Target, a DUF2188 domain-containing protein from Gammaproteobacteria: MKASQTYQCIVKFDGAGFWTNTIQKQRATCTWSDKVAASRLAERLFGEDNAYITRMPAQAGDHEKRVESRWELSCGNPKEVACDG

Starting binder, a 124-residue nanobody (VHH): EVQLVESGGGLVKPGGSLRLSCAASGFTFSSYDLAWFRQAPGKEREFVSAIGSRGGTKYADSVKGRFTISRDNAKNSLYLQMNSLRAEDTAVYYCAAGDFYVSGGKIKPVGTYWGQGTLVTVSS

Predicted complex (target, then binder):
Amino acid sequence: MKASQTYQCIVKFDGAGFWTNTIQKQRATCTWSDKVAASRLAERLFGEDNAYITRMPAQAGDHEKRVESRWELSCGNPKEVACDG
Amino acid sequence: EVQLVESGGGLVKPGGSLRLSCAASGFTFSSYDLAWFRQAPGKEREFVSAIGSRGGTKYADSVKGRFTISRDNAKNSLYLQMNSLRAEDTAVYYCAAGDFYVSGGKIKPVGTYWGQGTLVTVSS
Repeated sequence: MKASQTYQCIVKFDGAGFWTNTIQKQRATCTWSDKVAASRLAERLFGEDNAYITRMPAQAGDHEKRVESRWELSCGNPKEVACDG
Repeated sequence: EVQLVESGGGLVKPGGSLRLSCAASGFTFSSYDLAWFRQAPGKEREFVSAIGSRGGTKYADSVKGRFTISRDNAKNSLYLQMNSLRAEDTAVYYCAAGDFYVSGGKIKPVGTYWGQGTLVTVSS
């Protein structure tokens, strides 16, 4: 059984929508919700119905860098092949 | 203490219009993402439309071009303007405020406050 892979995701707002950093050549966007953008990326990395997101604390300088929120992306079922990331 | 109260439902003929309202209290309305869901008899509750705290919107394909979501932060109210109504729009409509995520490729609520629902019936 492999240990769960996790990733650190940031979500920015550009005035037209929310978008994530790129992880494993994947990125996600959403017009209305940073949480939806982060969870879309998590499902692209780990598979549908196989991903969770957890809100992480804001860091100094986030406002100036237009960072809306920070998330840890994790696998919901570590026995699934997709949890290898 | 958190309350969401829907109103504006009713009976309307196909092609008609209704405007739903959702009055909110007990939380900082302007900070929340808001959505409308609906549940037809014998079916699962399904996503209709959402509007984020920053004003961006999303619509289910079945209602795009006919329904318009809006929010008035000064009145703590969420609205759904429904035009060109069809029989398949018949459902109980619920407003929701809180957290929304993607699961299984669908928008799903998590940790969300819900209203009691308002019935919309579209019938000749």

The site on the target comprised a loop carrying T31, W32 and S33, a helix presenting K35, V36, S39, R40 and E43, and strand residues including F13, F18 and E68. At the start, the binder's CDR1 met the loop, CDR2 met the loop and strands, and CDR3 reached both W32 and the helix. Numbering is sequential along each chain and follows no antibody scheme. All structures and effects on binding were computed, not measured. Each variant was made from the current lead, initially the starting binder.

Swapping in R54I, in CDR2, was predicted to leave the nanobody a weaker binder. The arginine had lain against target F13 and F18 and formed a salt bridge with target E68. The variant could not be placed reliably on the target, perhaps because isoleucine has neither the reach nor the charge to serve both roles.

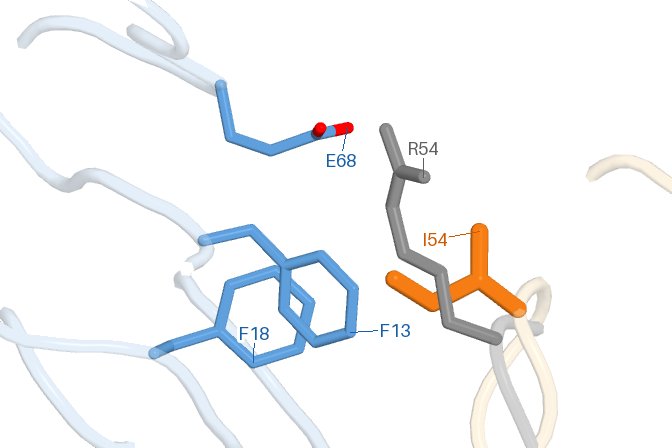
R54I beside target F13, F18 and E68, with the old side chain in gray, the new one in orange and target residues in blue. These views use one predicted model apiece and draw its polar contacts as dashes; some don't hold up in repeat predictions, and the text doesn't count them.

With I107W, in CDR3, the binder was expected to grip the target worse. I107 had rested against target W32, and no dependable binding mode emerged for its replacement. Both side chains are hydrophobic, so the likelier problem was fitting a large, rigid indole into the isoleucine's space.

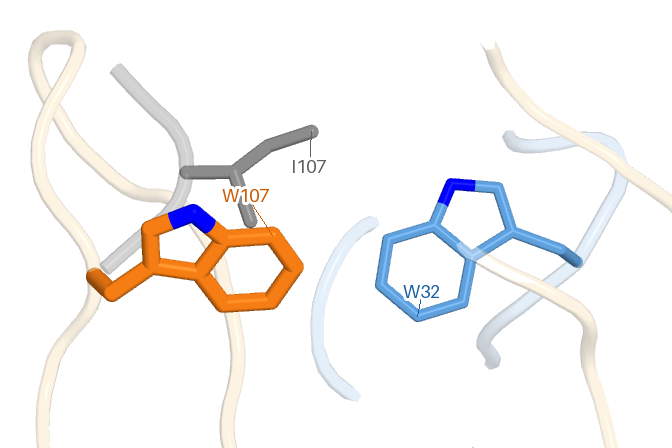
I107W overlaid on the earlier design's pose, next to target W32.

Predicted affinity for V102W, in CDR3, was improved. Valine had contacted target S39 and R40, with a backbone hydrogen bond to S39. Tryptophan kept these, reached target V36 and donated a hydrogen bond to target E43. Covering more of the helix apparently outweighed the loss of a backbone hydrogen bond from binder G104 to target D49. This variant became the current lead.

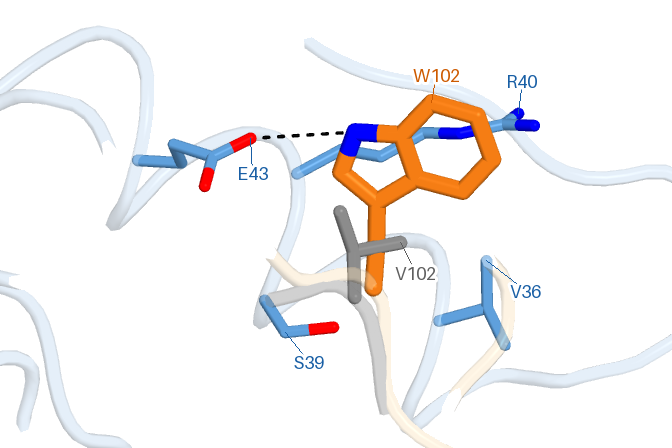
V102W with target V36, S39, R40 and E43.

Against the current lead, the CDR2 variant G52Y lost heavily on predicted affinity. The glycine had only grazed target W32, and with tyrosine the binder's placement became uncertain. A glycine with little contact can still matter by letting the backbone approach closely, and there was probably no room here for a ring.

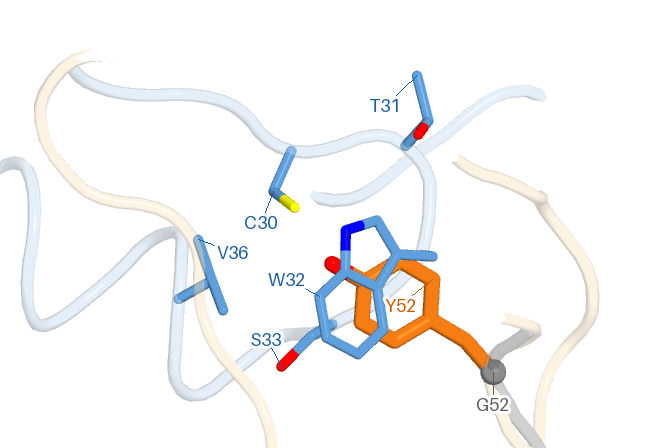
G52Y overlaid on the earlier design's pose, with target C30, T31, W32, S33 and V36.

Swapping in D99R, in CDR3, gave a much weaker binder in the prediction. D99 had sat against target K35, an acid beside a base. No trustworthy complex was obtained with arginine, which would presumably bring both extra bulk and a repelling positive charge to that lysine.

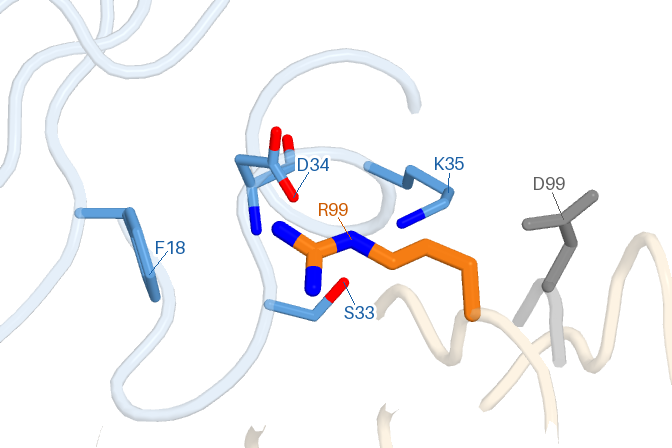
D99R overlaid on the earlier design's pose, with target F18, S33, D34 and K35.

With W102I, the binder's modelled grip on the target was worse. Isoleucine still touched target V36, S39 and R40 and kept the backbone bond to S39, and binder G104 regained its bond to target D49. The hydrogen bond from position 102 to target E43 was gone, however. Since valine and isoleucine both trailed tryptophan, the advantage seemed to lie in the indole's NH, its broader surface, or both.

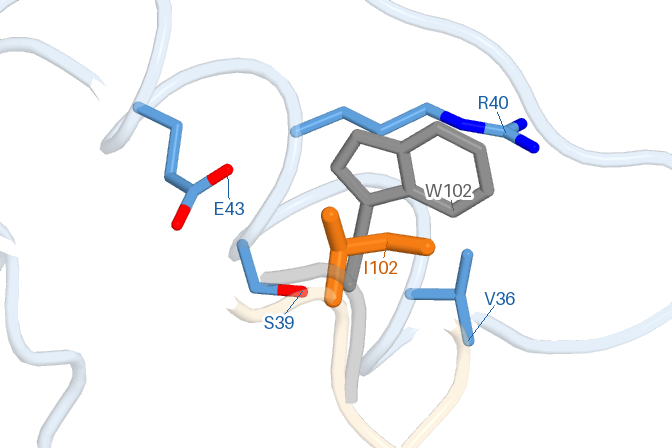
W102I with target V36, S39, R40 and E43.

Computed affinity for V110D, in CDR3, was improved. The valine had made no consistent contact with the target, whereas aspartate formed a salt bridge with target K35. Binder Y101 lost its contacts with target S39 and I53, but the new charge pair appeared to be worth more. The change was carried forward alongside V102W.

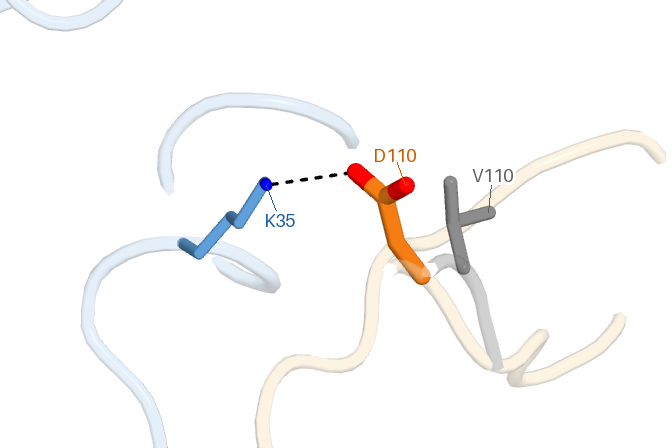
V110D with target K35.

Against the current lead, the R54W variant lost by a wide margin on predicted affinity. It removed the arginine that touched target F13 and F18 and paired with target E68, and its own binding mode was unresolved. An aromatic ring might seem a natural partner for phenylalanines, but tryptophan cannot form the salt bridge and may have been the wrong shape as well.

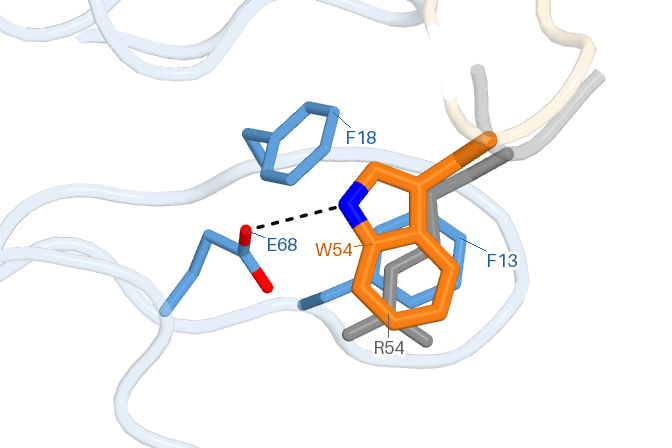
R54W with target F13, F18 and E68.

Swapping in D110I was expected to weaken binding. The salt bridge to target K35 disappeared, and isoleucine, like the valine before it, found no lasting contact. This supported the view that position 110 contributed through its negative charge.

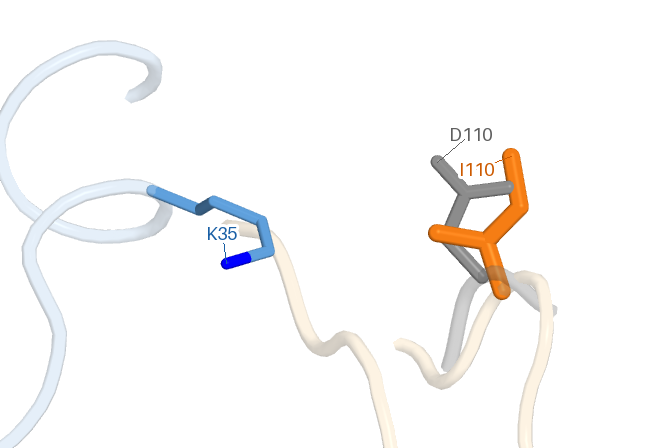
D110I with target K35.

With D33K, in CDR1, the binder was predicted to hold the target far less well. Binder D33 had leaned on target W32 while sitting close to the like-charged target D34, so reversing its charge might have looked helpful. Yet the variant had no reliable placement. Lysine may have been too long for the space beside W32, or been repelled by target K35, though the contacts did not settle this.

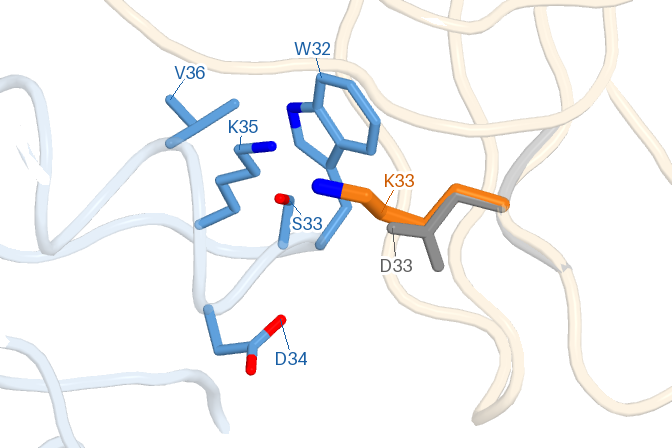
D33K overlaid on the earlier design's pose, with target W32, S33, D34, K35 and V36.

Modelled affinity for G52L was severely compromised. Where glycine had just brushed target W32, leucine left the complex without a dependable arrangement. An aliphatic side chain thus fared badly as the aromatic one had, which pointed to a lack of space beside the target loop.

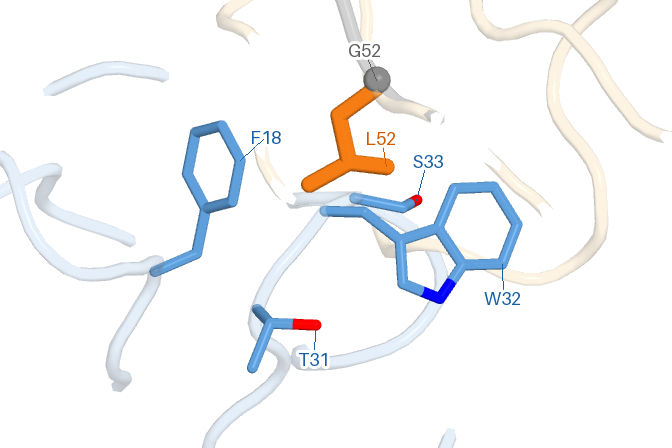
G52L overlaid on the earlier design's pose, with target F18, T31, W32 and S33.

Against the current lead, the R54P variant fell far behind on computed affinity. Proline still touched target F13 but gave up target F18 and the salt bridge to target E68. Elsewhere, binder W102 lost contact with target V36. Binder G56 gained a backbone-to-backbone hydrogen bond with target T31, and binder D33 was no longer close to target D34, but these evidently did not make up for the arginine. Proline may also have constrained the CDR2 backbone.

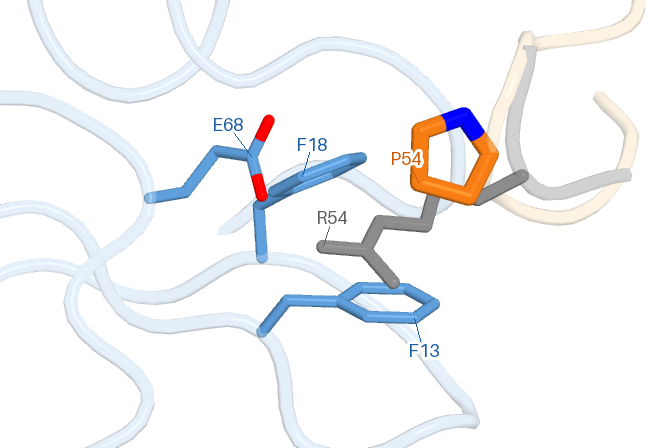
R54P with target F13, F18 and E68.

Swapping in K58E, in CDR2, was predicted to make the nanobody a stronger binder. Lysine had simply lain against target W32. Glutamate kept that contact, added a hydrogen bond to W32 and formed a salt bridge with target R40, so an acid appeared to suit this basic neighborhood better. Binder W102 also came to rest against target E43, binder G105 made a backbone hydrogen bond to the same residue, and binder D33 no longer sat close to target D34. K58E joined V102W and V110D in the current lead.

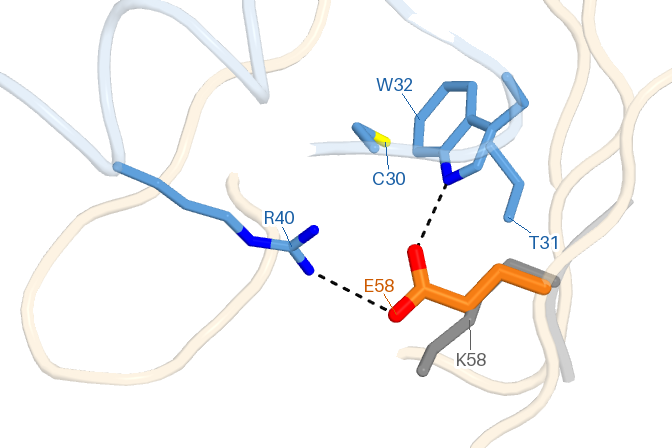
K58E with target C30, T31, W32 and R40.

With G52Q, the binder's expected grip was far worse. Glycine's glancing contact with target W32 gave way to a complex that could not be modelled with confidence. A flexible polar side chain had now joined tyrosine and leucine in doing badly, suggesting that size mattered here more than chemistry.

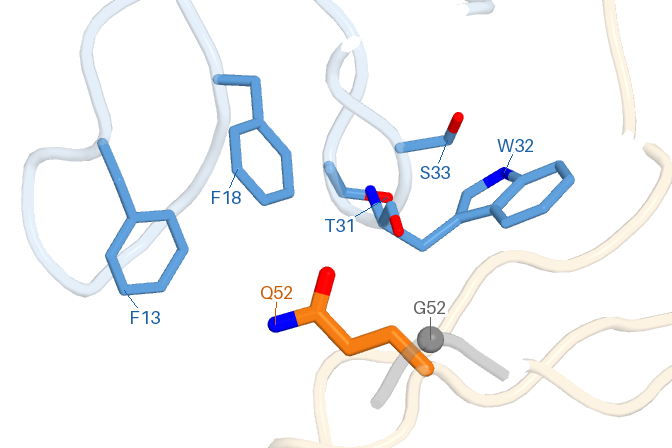
G52Q with target F13, F18, T31, W32 and S33.

Predicted affinity for I51V, in CDR2, was essentially unaltered. Isoleucine had only skimmed target W32, and valine made no persistent contact, so trimming the side chain probably removed little that mattered. The current lead kept I51.

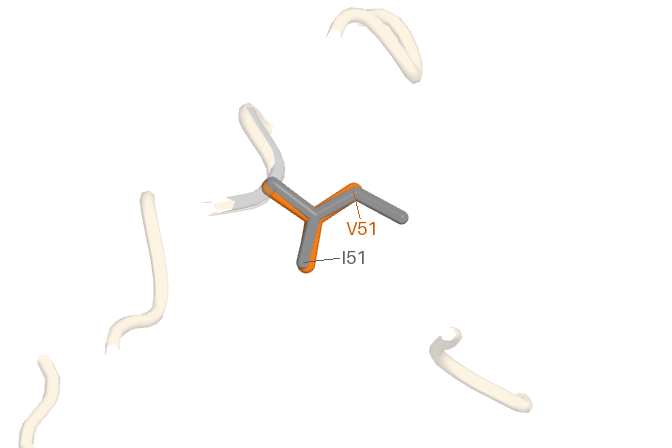
I51V, with no target residue near enough to be drawn.

Against the current lead, the I107D variant lost badly on modelled affinity. It replaced a hydrophobic neighbor of target W32 with a charged one, and no convincing binding mode remained. Burying a carboxylate there would probably be costly. Taken with I107W, this suggested that the position needed a nonpolar side chain of moderate size.

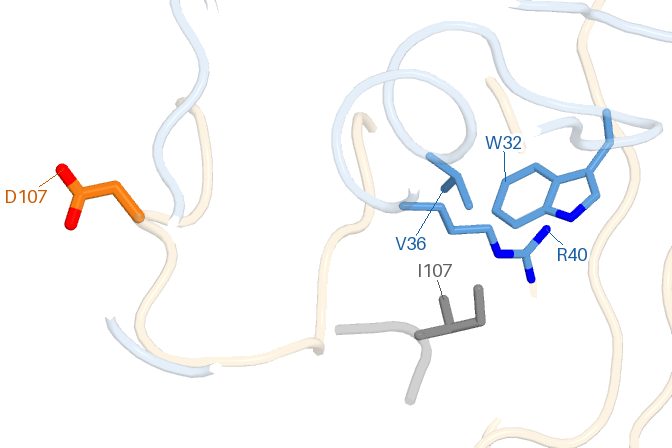
I107D overlaid on the earlier design's pose, with target W32, V36 and R40.

Swapping in F100N, in CDR3, was predicted to leave a far weaker binder. Phenylalanine had pressed against target W32, while asparagine made only marginal contact with target K35, I53 and W71, and the binder shifted on the target. Binder D33 gained a hydrogen bond to target S33 and contact with K35, but again approached the like-charged target D34. The binder also lost T57's backbone bond to target T31, E58's salt bridge to target R40 and D99's contact with target K35. The phenyl ring therefore seemed to help hold the whole interface in register.

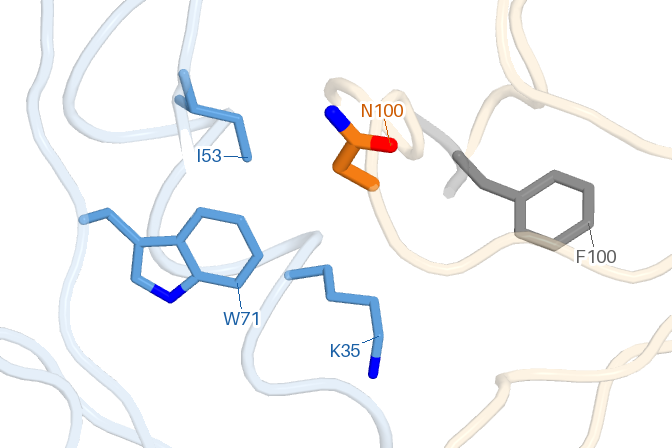
F100N with target K35, I53 and W71, the old binder overlaid on the new pose.

The best design overall carried K58E, V102W and V110D. It was predicted to bind far better than the starting binder, and its interface was modelled with confidence.

Final binder: EVQLVESGGGLVKPGGSLRLSCAASGFTFSSYDLAWFRQAPGKEREFVSAIGSRGGTEYADSVKGRFTISRDNAKNSLYLQMNSLRAEDTAVYYCAAGDFYWSGGKIKPDGTYWGQGTLVTVSS

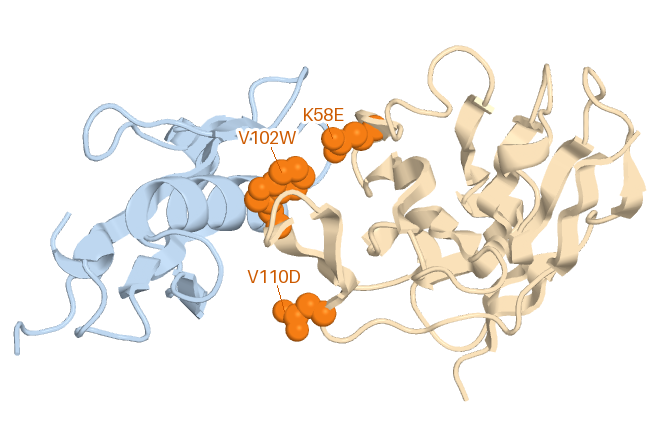
The whole final complex, with the target in pale blue, the binder in pale orange and the side chains that differ from the start as orange spheres.

The predictions favored a binder that closely surrounded target W32, using D33, A50, E58, F100 and I107. Within that group they preferred an aromatic ring at 100, a medium-sized hydrophobic side chain at 107 and aspartate over lysine at 33. Nearby, binder position 52 did best as glycine, while 51 accepted isoleucine or valine. Along the target helix they favored tryptophan at binder position 102, which offered both surface contact and a hydrogen bond to target E43. Backbone hydrogen bonds from binder T57 to target T31, from W102 to target S39, and from G104 and G105 to target E43 completed the fit.

The predictions also favored complementary charges: an acid at binder position 58 for target R40, acids at 99 and 110 for target K35, and arginine at 54 to pair with target E68 while lying against target F13 and F18. The changes to avoid were bulk at binder position 52, positive charge at 33 or 99, an uncharged residue at 54, a small polar residue at 100, a charged or oversized one at 107, and branched aliphatic side chains at 102 or 110.